Interviewer: The target is a bacterial glutaredoxin: MGRDEAIALLKGMKEMYVAKGKKVVQVNLKKDRPGDDELVKLMLGPTGNLRAPTLRKGKTLVVGFNDDLYGEIFG

The starting antibody Fv is: VH: EVQLVQSGAEVKKPGESLKISCKGSGYNFNDHIISWVRQMPGKGLEWMGFINLKFSVINYAPSFQGQVTISADKSISTAYLQWSSLKASDTAMYYCARVALLEGGFTIDSWGQGTLVTVSS VL: DIQMTQSPSSLSASVGDRVTITCRASQSIGTNLAWYQQKPGKAPKLLIYAASSLQSGVPSRFSGSGSGTDFTLTISSLQPEDFATYYCQQRRRRIYTFGQGTKVEIK

Predicted complex (target, then binder):
């Protein structure tokens, strides 16, 4: 799942959290939204594919896995 | 300016119930996380649990699971910590604290003034 | 699960001294470590997050270092307002754990 598919997942989303190992970045998609290149750089892993897993809760997209982040969002 | 204002000091007897409050202002309370932290007299800080208001998630430290209830009322920007039956060993200062996602992870970045709870026979 | 041990438990120092407080985690926590200052009768205050990032409004004489299991808070030149208890705190595996605290007293 590459650039075009990643950007399509953001449709209707208010925000996303991106987990890169132990680092977590929160992105507001409604206010001061970054450009598509920056978004893709966050969402795609080293292989050029969407970081796995990618989950949705309401209007929040969660890209990549981080145990502490999952505890905050999913319990 | 971020403020967390806690309810006043309490003096209770063992076996009584208690619900203390933490009201947030100066930020979007319902999009954030509130932790509760206990400090027994002369002792250090102990994390009790959090409520994530945005996602409606509550999580407890193992030693506090089943001992207290964390809740909130989003309509008045208020979080609560509650005991159904107090013990003398619950005598402590209780802080609410806001958790923010900072560079490097979730971090407590603001604290309420504390609520002193005294439980004595 | 993860224990946080601070050293020393207390110390006495003079204004102007360089003060070093250490914190050791029982397992690697990467850089997921914060430092708090607490004065008597007051709520704690965030000083350092992510092991080494200085919180806004905190004087530059405070610095943090370390990763993995061993972490250090340094006060380069102790000031009168720095006499307090300092706590390290980690967040891993969905819980927060504080160290037992280090009391810094006037000599």
């Amino acid at each position: 799942m590459g650039r075009d598919e990643a950007i399509a997942l953001l449709k209707g989303m208010k925000e996303m959290y991106v987990a890169k190992g132990k680092k977590v970045v929160q992105v507001n998609l409604k206010k001061d939204r970054p450009g598509d290149d920056e978004l893709v750089k966050l969402m795609l892993g080293p292989t050029g594919n969407l970081r796995a897993p990618t989950l949705r809760k309401g209007k929040t997209l969660v890209v990549g896995f981080n145990d502490d982040l999952y505890g905050e969002i999913f319990g | 300016e971020v403020q967390l204002v806690q309810s006043g000091a309490e003096v209770k007897k063992p076996g009584e119930s208690l619900k203390i409050s933490c009201k947030g202002s100066g930020y979007n309370f319902n999009d954030h996380i509130i932790s509760w932290v206990r400090q027994m007299p002369g002792k250090g800080l102990e994390w009790m649990g959090f409520i994530n208001l945005k996602f409606s998630v509550i999580n407890y430290a193992p030693s506090f699971q089943g001992q207290v209830t964390i809740s909130a009322d989003k309509s008045i920007s208020t979080a609560y910590l509650q005991w159904s039956s107090l013990k003398a060993s619950d005598t402590a200062m209780y802080y609410c604290a806001r958790v923010a996602l900072l560079e490097g992870g979730f971090t407590i970045d603001s604290w309420g003034q504390g609520t002193l709870v005294t439980v004595s026979s | 699960d993860i224990q946080m041990t601070q050293s020393p438990s207390s110390l006495s120092a003079s204004v102007g001294d360089r003060v070093t407080i250490t914190c050791r985690a029982s397992q690697s926590i990467g850089t997921n470590l914060a430092w708090y200052q607490q004065k008597p009768g007051k709520a704690p205050k965030l000083l350092i997050y992510a092991a080494s990032s200085l919180q806004s409004g905190v004087p530059s004489r405070f610095s943090g270092s370390g990763s993995g299991t061993d972490f250090t808070l340094t006060i380069s030149s102790l000031q009168p307002e720095d006499f307090a208890t300092y706590y390290c705190q980690q967040r891993r595996r969905r819980i927060y754990t504080f160290g037992q605290g280090t009391k810094v007293e006037i000599k």

How does it sit?

Designer: Its heavy chain (HC) and light chain (LC) meet the target's acidic Asp67–Phe74 helix and nearby strands. HC Ile33, HC Phe50 and HC Phe106 surround target Glu72, while LC Arg91 and LC Arg94 form salt bridges with the helix. Numbering is sequential along each chain, and residues without a chain label are the target's. Every structure and outcome here is a computed prediction, not a laboratory measurement.

Interviewer: What does HC p.Phe50Arg do in CDR-H2?

Designer: It is predicted to be advantageous. The ring only rests against Glu72; arginine adds a salt bridge to it and a hydrogen bond to the Gly71 backbone, plausibly helping in this setting. This mutant becomes the template, the best design so far.

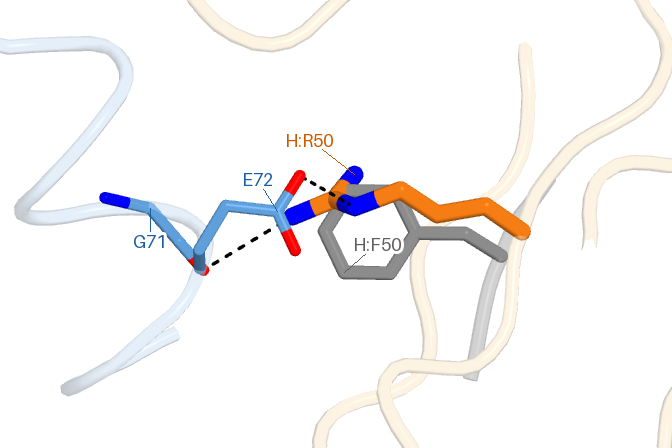
HC p.Phe50Arg beside Gly71 and Glu72, with the old side chain gray, the new orange and target residues blue. These views use one predicted model apiece and draw its polar contacts as dashes; the text goes by what most predictions agree on, which may be fewer bonds.

Interviewer: And HC p.Arg50Tyr?

Designer: That is predicted to be very damaging. Tyrosine hydrogen-bonds to Glu72 without pairing charges, and LC Arg94 loses its bonds to Asp67 and Gly75, so the cost seems to spread. The template stands.

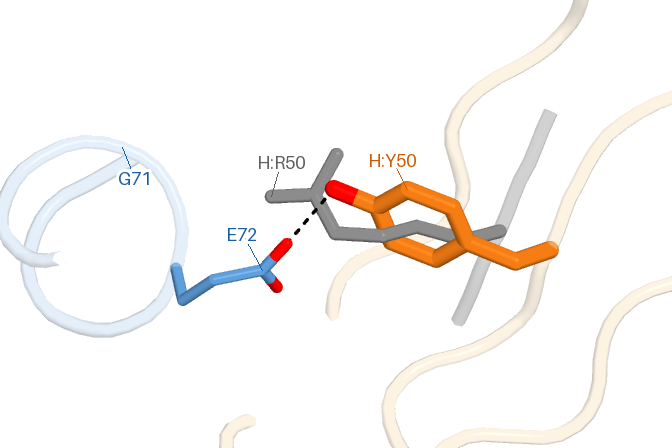
HC p.Arg50Tyr with Gly71 and Glu72.

Interviewer: What about HC p.Ile33His/HC p.Phe106Tyr?

Designer: The pair is predicted to be severely damaging. Both original residues lie against Glu72, and the phenylalanine also meets Leu69. Added polarity may be unwelcome, but the mutant cannot be placed reliably, and neither replacement can be singled out.

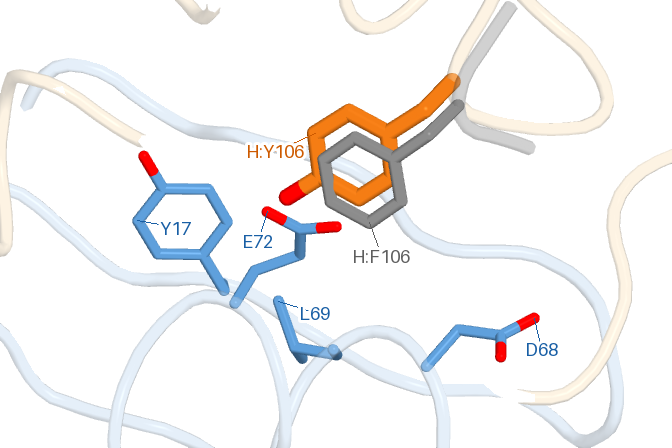
HC p.Phe106Tyr with Tyr17, Asp68, Leu69 and Glu72.

Interviewer: How does HC p.Ile33Val/LC p.Arg92Ala fare?

Designer: It is predicted to be advantageous, and both replacements enter the template. The smaller valine only grazes Glu72. Alanine still brushes Asp68 but removes a positive charge near Lys22, perhaps relieving repulsion. Hydrogen bonds appear from HC Gly104 to the Val24 backbone and from LC Asn32 to the Lys22 backbone. This mutant alone cannot divide the credit.

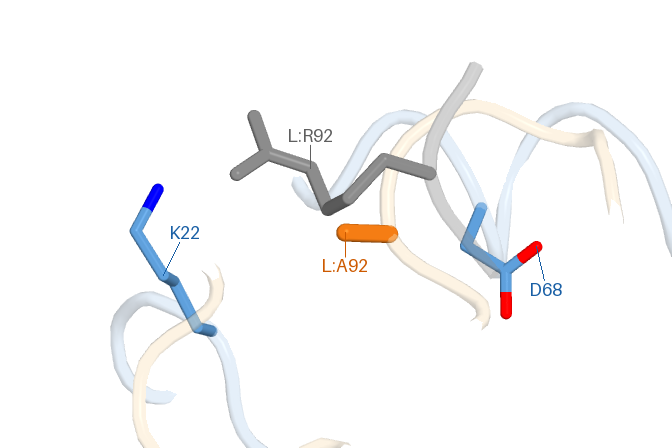
LC p.Arg92Ala with Lys22 and Asp68.

Interviewer: What happens with HC p.Phe55Leu?

Designer: The prediction is strongly damaging. Phenylalanine nestles against Tyr17, Thr60 and Ile73, and its backbone bonds to Lys57. Leucine yields no dependable arrangement, suggesting that this patch needs a broad ring as well as hydrophobicity.

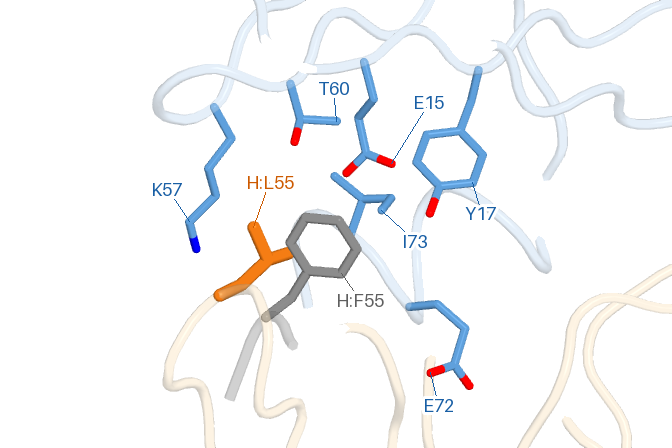
HC p.Phe55Leu with Tyr17, Lys57, Thr60 and Ile73.

Interviewer: And nearby, HC p.Val57Thr?

Designer: It is predicted to be tolerated, with no real change, so the template keeps valine. Threonine still touches Glu72 and Gly75, trades Ile73 for Phe74, and bonds to the Glu72 backbone. HC Asn52 loses its bond to that backbone, and HC Gly104 its bond to Val24, so gains and losses may cancel.

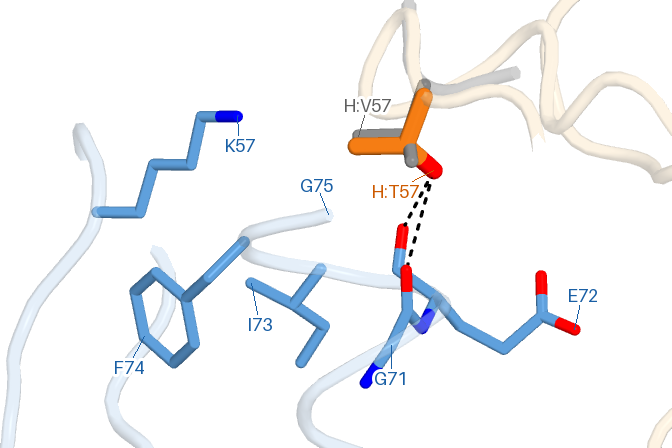
HC p.Val57Thr with Glu72, Ile73, Phe74 and Gly75.

Interviewer: In CDR-H3, what about HC p.Gly104Leu?

Designer: This replacement is predicted to be highly damaging. Glycine bonds backbone to backbone with Val24, whereas leucine finds no lasting contact, and HC Leu101 also leaves Val24. A side chain probably obstructs the loop's close approach to the strand.

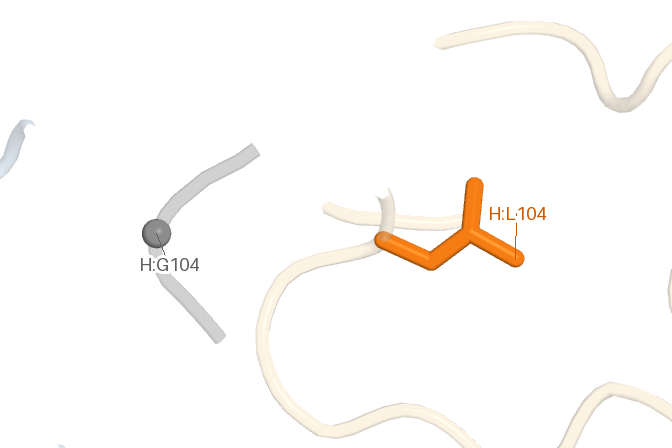
HC p.Gly104Leu, with the old binder laid onto the new pose.

Interviewer: What comes of HC p.Leu101Asp?

Designer: It is predicted to be very damaging. Leucine leans on Val24 and Gln26; aspartate holds neither. The binder shifts and loses the hydrogen bonds to the Val24 and Lys22 backbones. A charge likely fits poorly against the nonpolar valine.

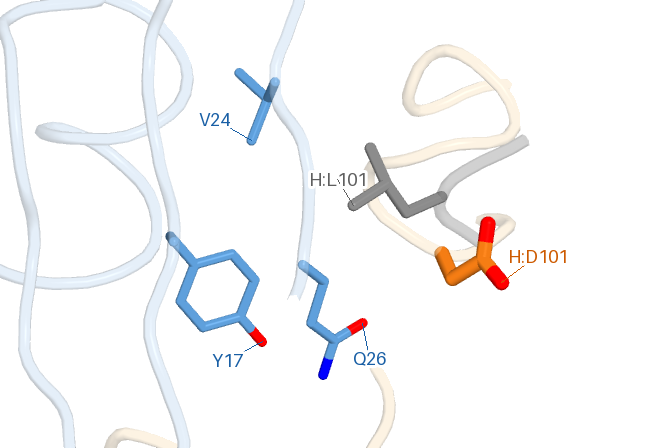
HC p.Leu101Asp with Tyr17, Val24 and Gln26.

Interviewer: And the reversion LC p.Ala92Arg?

Designer: Strongly damaging, by prediction. Alanine merely skims Asp68, while arginine brings a like charge close to Lys22, and the bonds to the Val24 and Lys22 backbones disappear. This isolates the alanine's value, which probably lies in avoiding repulsion.

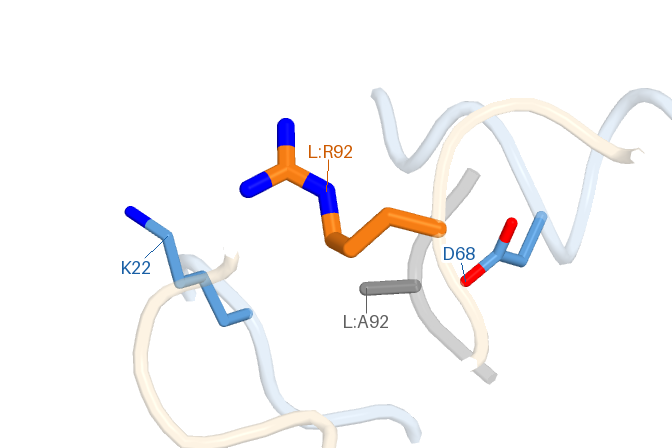
LC p.Ala92Arg with Lys22 and Asp68.

Interviewer: What about the reversion HC p.Arg50Phe?

Designer: It is predicted to be advantageous and becomes the template. Phenylalanine gives up the salt bridge but stays against Glu72. Meanwhile HC Asn59 bonds to the Gly71 backbone, the HC Glu103 backbone bonds to Lys23, and HC Phe106 reaches Val24. Since arginine is favored in the starting design, the preference apparently depends on the accompanying HC Val33 and LC Ala92.

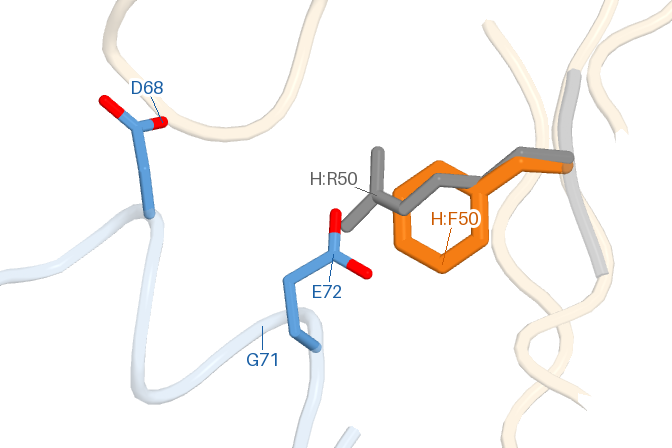
HC p.Arg50Phe with Asp68, Gly71 and Glu72.

Interviewer: How does HC p.Leu101Lys turn out?

Designer: It is predicted to be severely damaging. Leucine covers Val24 in the template, and with lysine no trustworthy complex emerges. Together with the aspartate mutant, this suggests that neither charge suits the position.

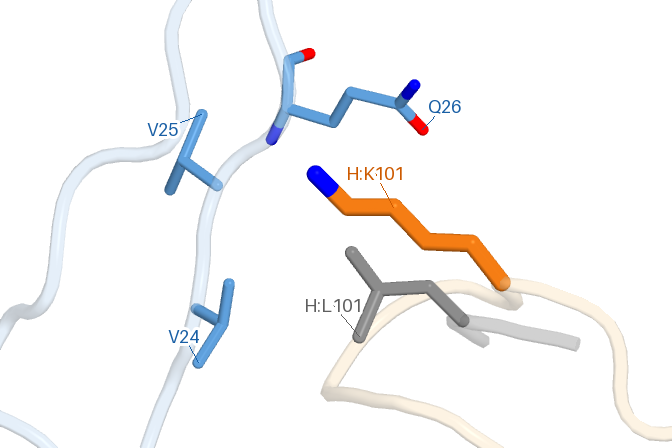
HC p.Leu101Lys laid onto the earlier design's pose, with Val24, Val25 and Gln26.

Interviewer: And HC p.Phe106Tyr/LC p.Arg91Glu?

Designer: Together they are predicted to be highly damaging. Tyrosine keeps Asp68 and Glu72 but loses Val24 and Leu69. Glutamate forfeits arginine's salt bridges to Asp68 and Glu72 and hardly reaches the helix. Acid facing acid is a plausible cause, though the two effects cannot be separated.

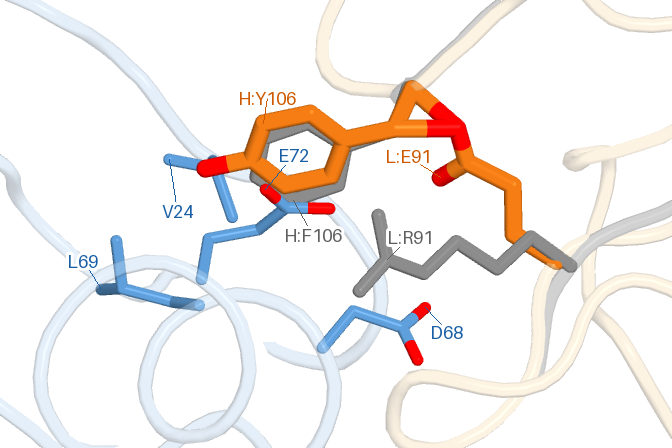
HC p.Phe106Tyr/LC p.Arg91Glu with Val24, Asp68, Leu69 and Glu72.

Interviewer: What does HC p.Lys54Met do?

Designer: The predicted effect is very damaging. Lysine forms a salt bridge with Glu15 and a hydrogen bond with Tyr17. Methionine, similarly long but uncharged, only brushes them, so the amino group appears to be what matters.

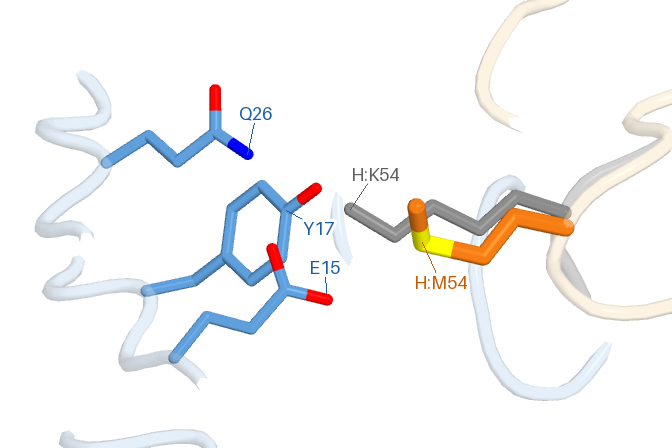
HC p.Lys54Met with Glu15, Tyr17 and Gln26.

Interviewer: What about HC p.Glu103Gly/LC p.Thr31Asp?

Designer: This mutant is predicted to be tolerated, about level with the template, which stays. Glycine preserves the bond to Lys23, as that uses the binder's backbone. Aspartate swaps threonine's hydrogen bond to Lys23 for a salt bridge, while HC Phe106 loses Val24, possibly offsetting any gain.

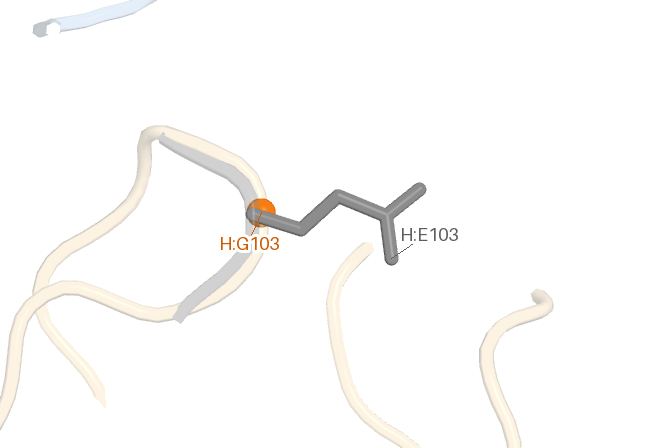
Close-up of HC p.Glu103Gly.

Interviewer: And HC p.Leu101Ile/LC p.Ser28Ala?

Designer: The pair is predicted to be tolerated but neutral, and is not carried forward. Isoleucine keeps Val24 and adds Tyr17, while alanine, like serine, scarcely meets Lys22. Staying nonpolar against Val24 probably preserves the fit.

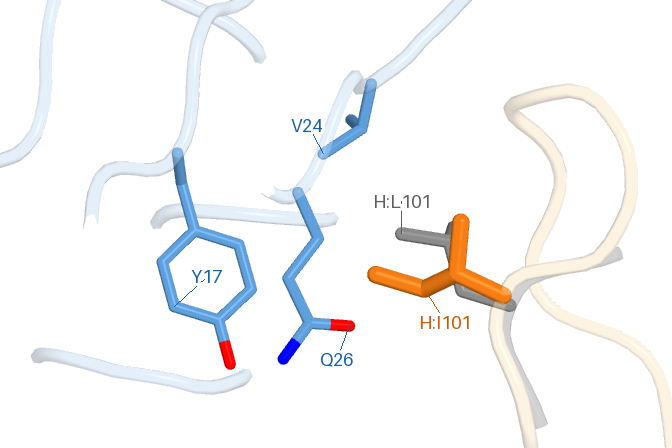
HC p.Leu101Ile with Tyr17, Val24 and Gln26.

Interviewer: How does HC p.Phe50Trp fare?

Designer: It is predicted to be damaging. Either ring rests on Glu72, but with tryptophan, HC Asn52 and HC Asn59 lose their bonds to the helix backbone, and HC Val57 leaves Ile73. The extra bulk may displace these neighbors.

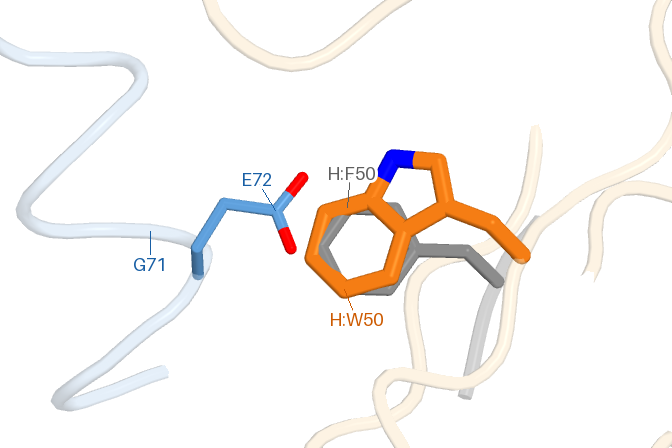
HC p.Phe50Trp with Gly71 and Glu72.

Interviewer: What about HC p.Gly104Leu/LC p.Ala92Arg?

Designer: The combination is predicted to be severely damaging. It replaces the glycine bonded to Val24 and the alanine beside Asp68, and no reliable placement results. New contacts cannot be read, but the outcome agrees with each replacement alone.

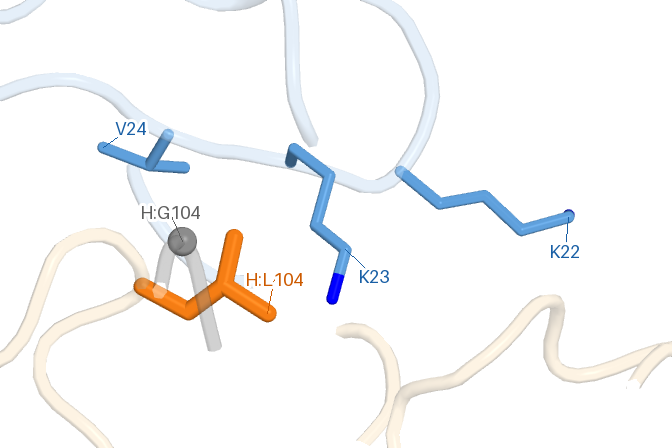
HC p.Gly104Leu laid onto the earlier design's pose, with Lys22, Lys23 and Val24.

Interviewer: Which design is best overall?

Designer: The one differing from the start only by HC p.Ile33Val/LC p.Arg92Ala. It is predicted to be far better than the start, with a confidently modelled interface: VH: EVQLVQSGAEVKKPGESLKISCKGSGYNFNDHVISWVRQMPGKGLEWMGFINLKFSVINYAPSFQGQVTISADKSISTAYLQWSSLKASDTAMYYCARVALLEGGFTIDSWGQGTLVTVSS VL: DIQMTQSPSSLSASVGDRVTITCRASQSIGTNLAWYQQKPGKAPKLLIYAASSLQSGVPSRFSGSGSGTDFTLTISSLQPEDFATYYCQQRARRIYTFGQGTKVEIK

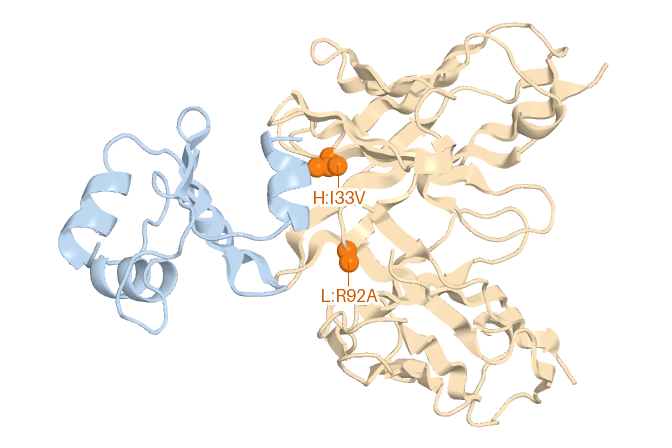
The whole final complex, with the target pale blue, the binder pale orange and side chains that differ from the start as orange spheres.

Interviewer: So what does this target want from a binder?

Designer: At the acidic helix, the predictions favor keeping positive partners, LC Arg91 and LC Arg94, alongside nonpolar HC Phe106. HC Phe50 is preferred against Glu72 once HC Val33 and LC Ala92 are present. On the strands, they favor charged HC Lys54 for Glu15, aromatic HC Phe55 for Tyr17 and Thr60, and leucine or isoleucine at HC position 101 for Val24, with HC Gly104 letting the backbones pair. They disfavor tyrosine or tryptophan at HC position 50, either charge at HC position 101, and bulk at HC position 104. Near Lys22, they favor a small, neutral side chain at LC position 92 over a positive one.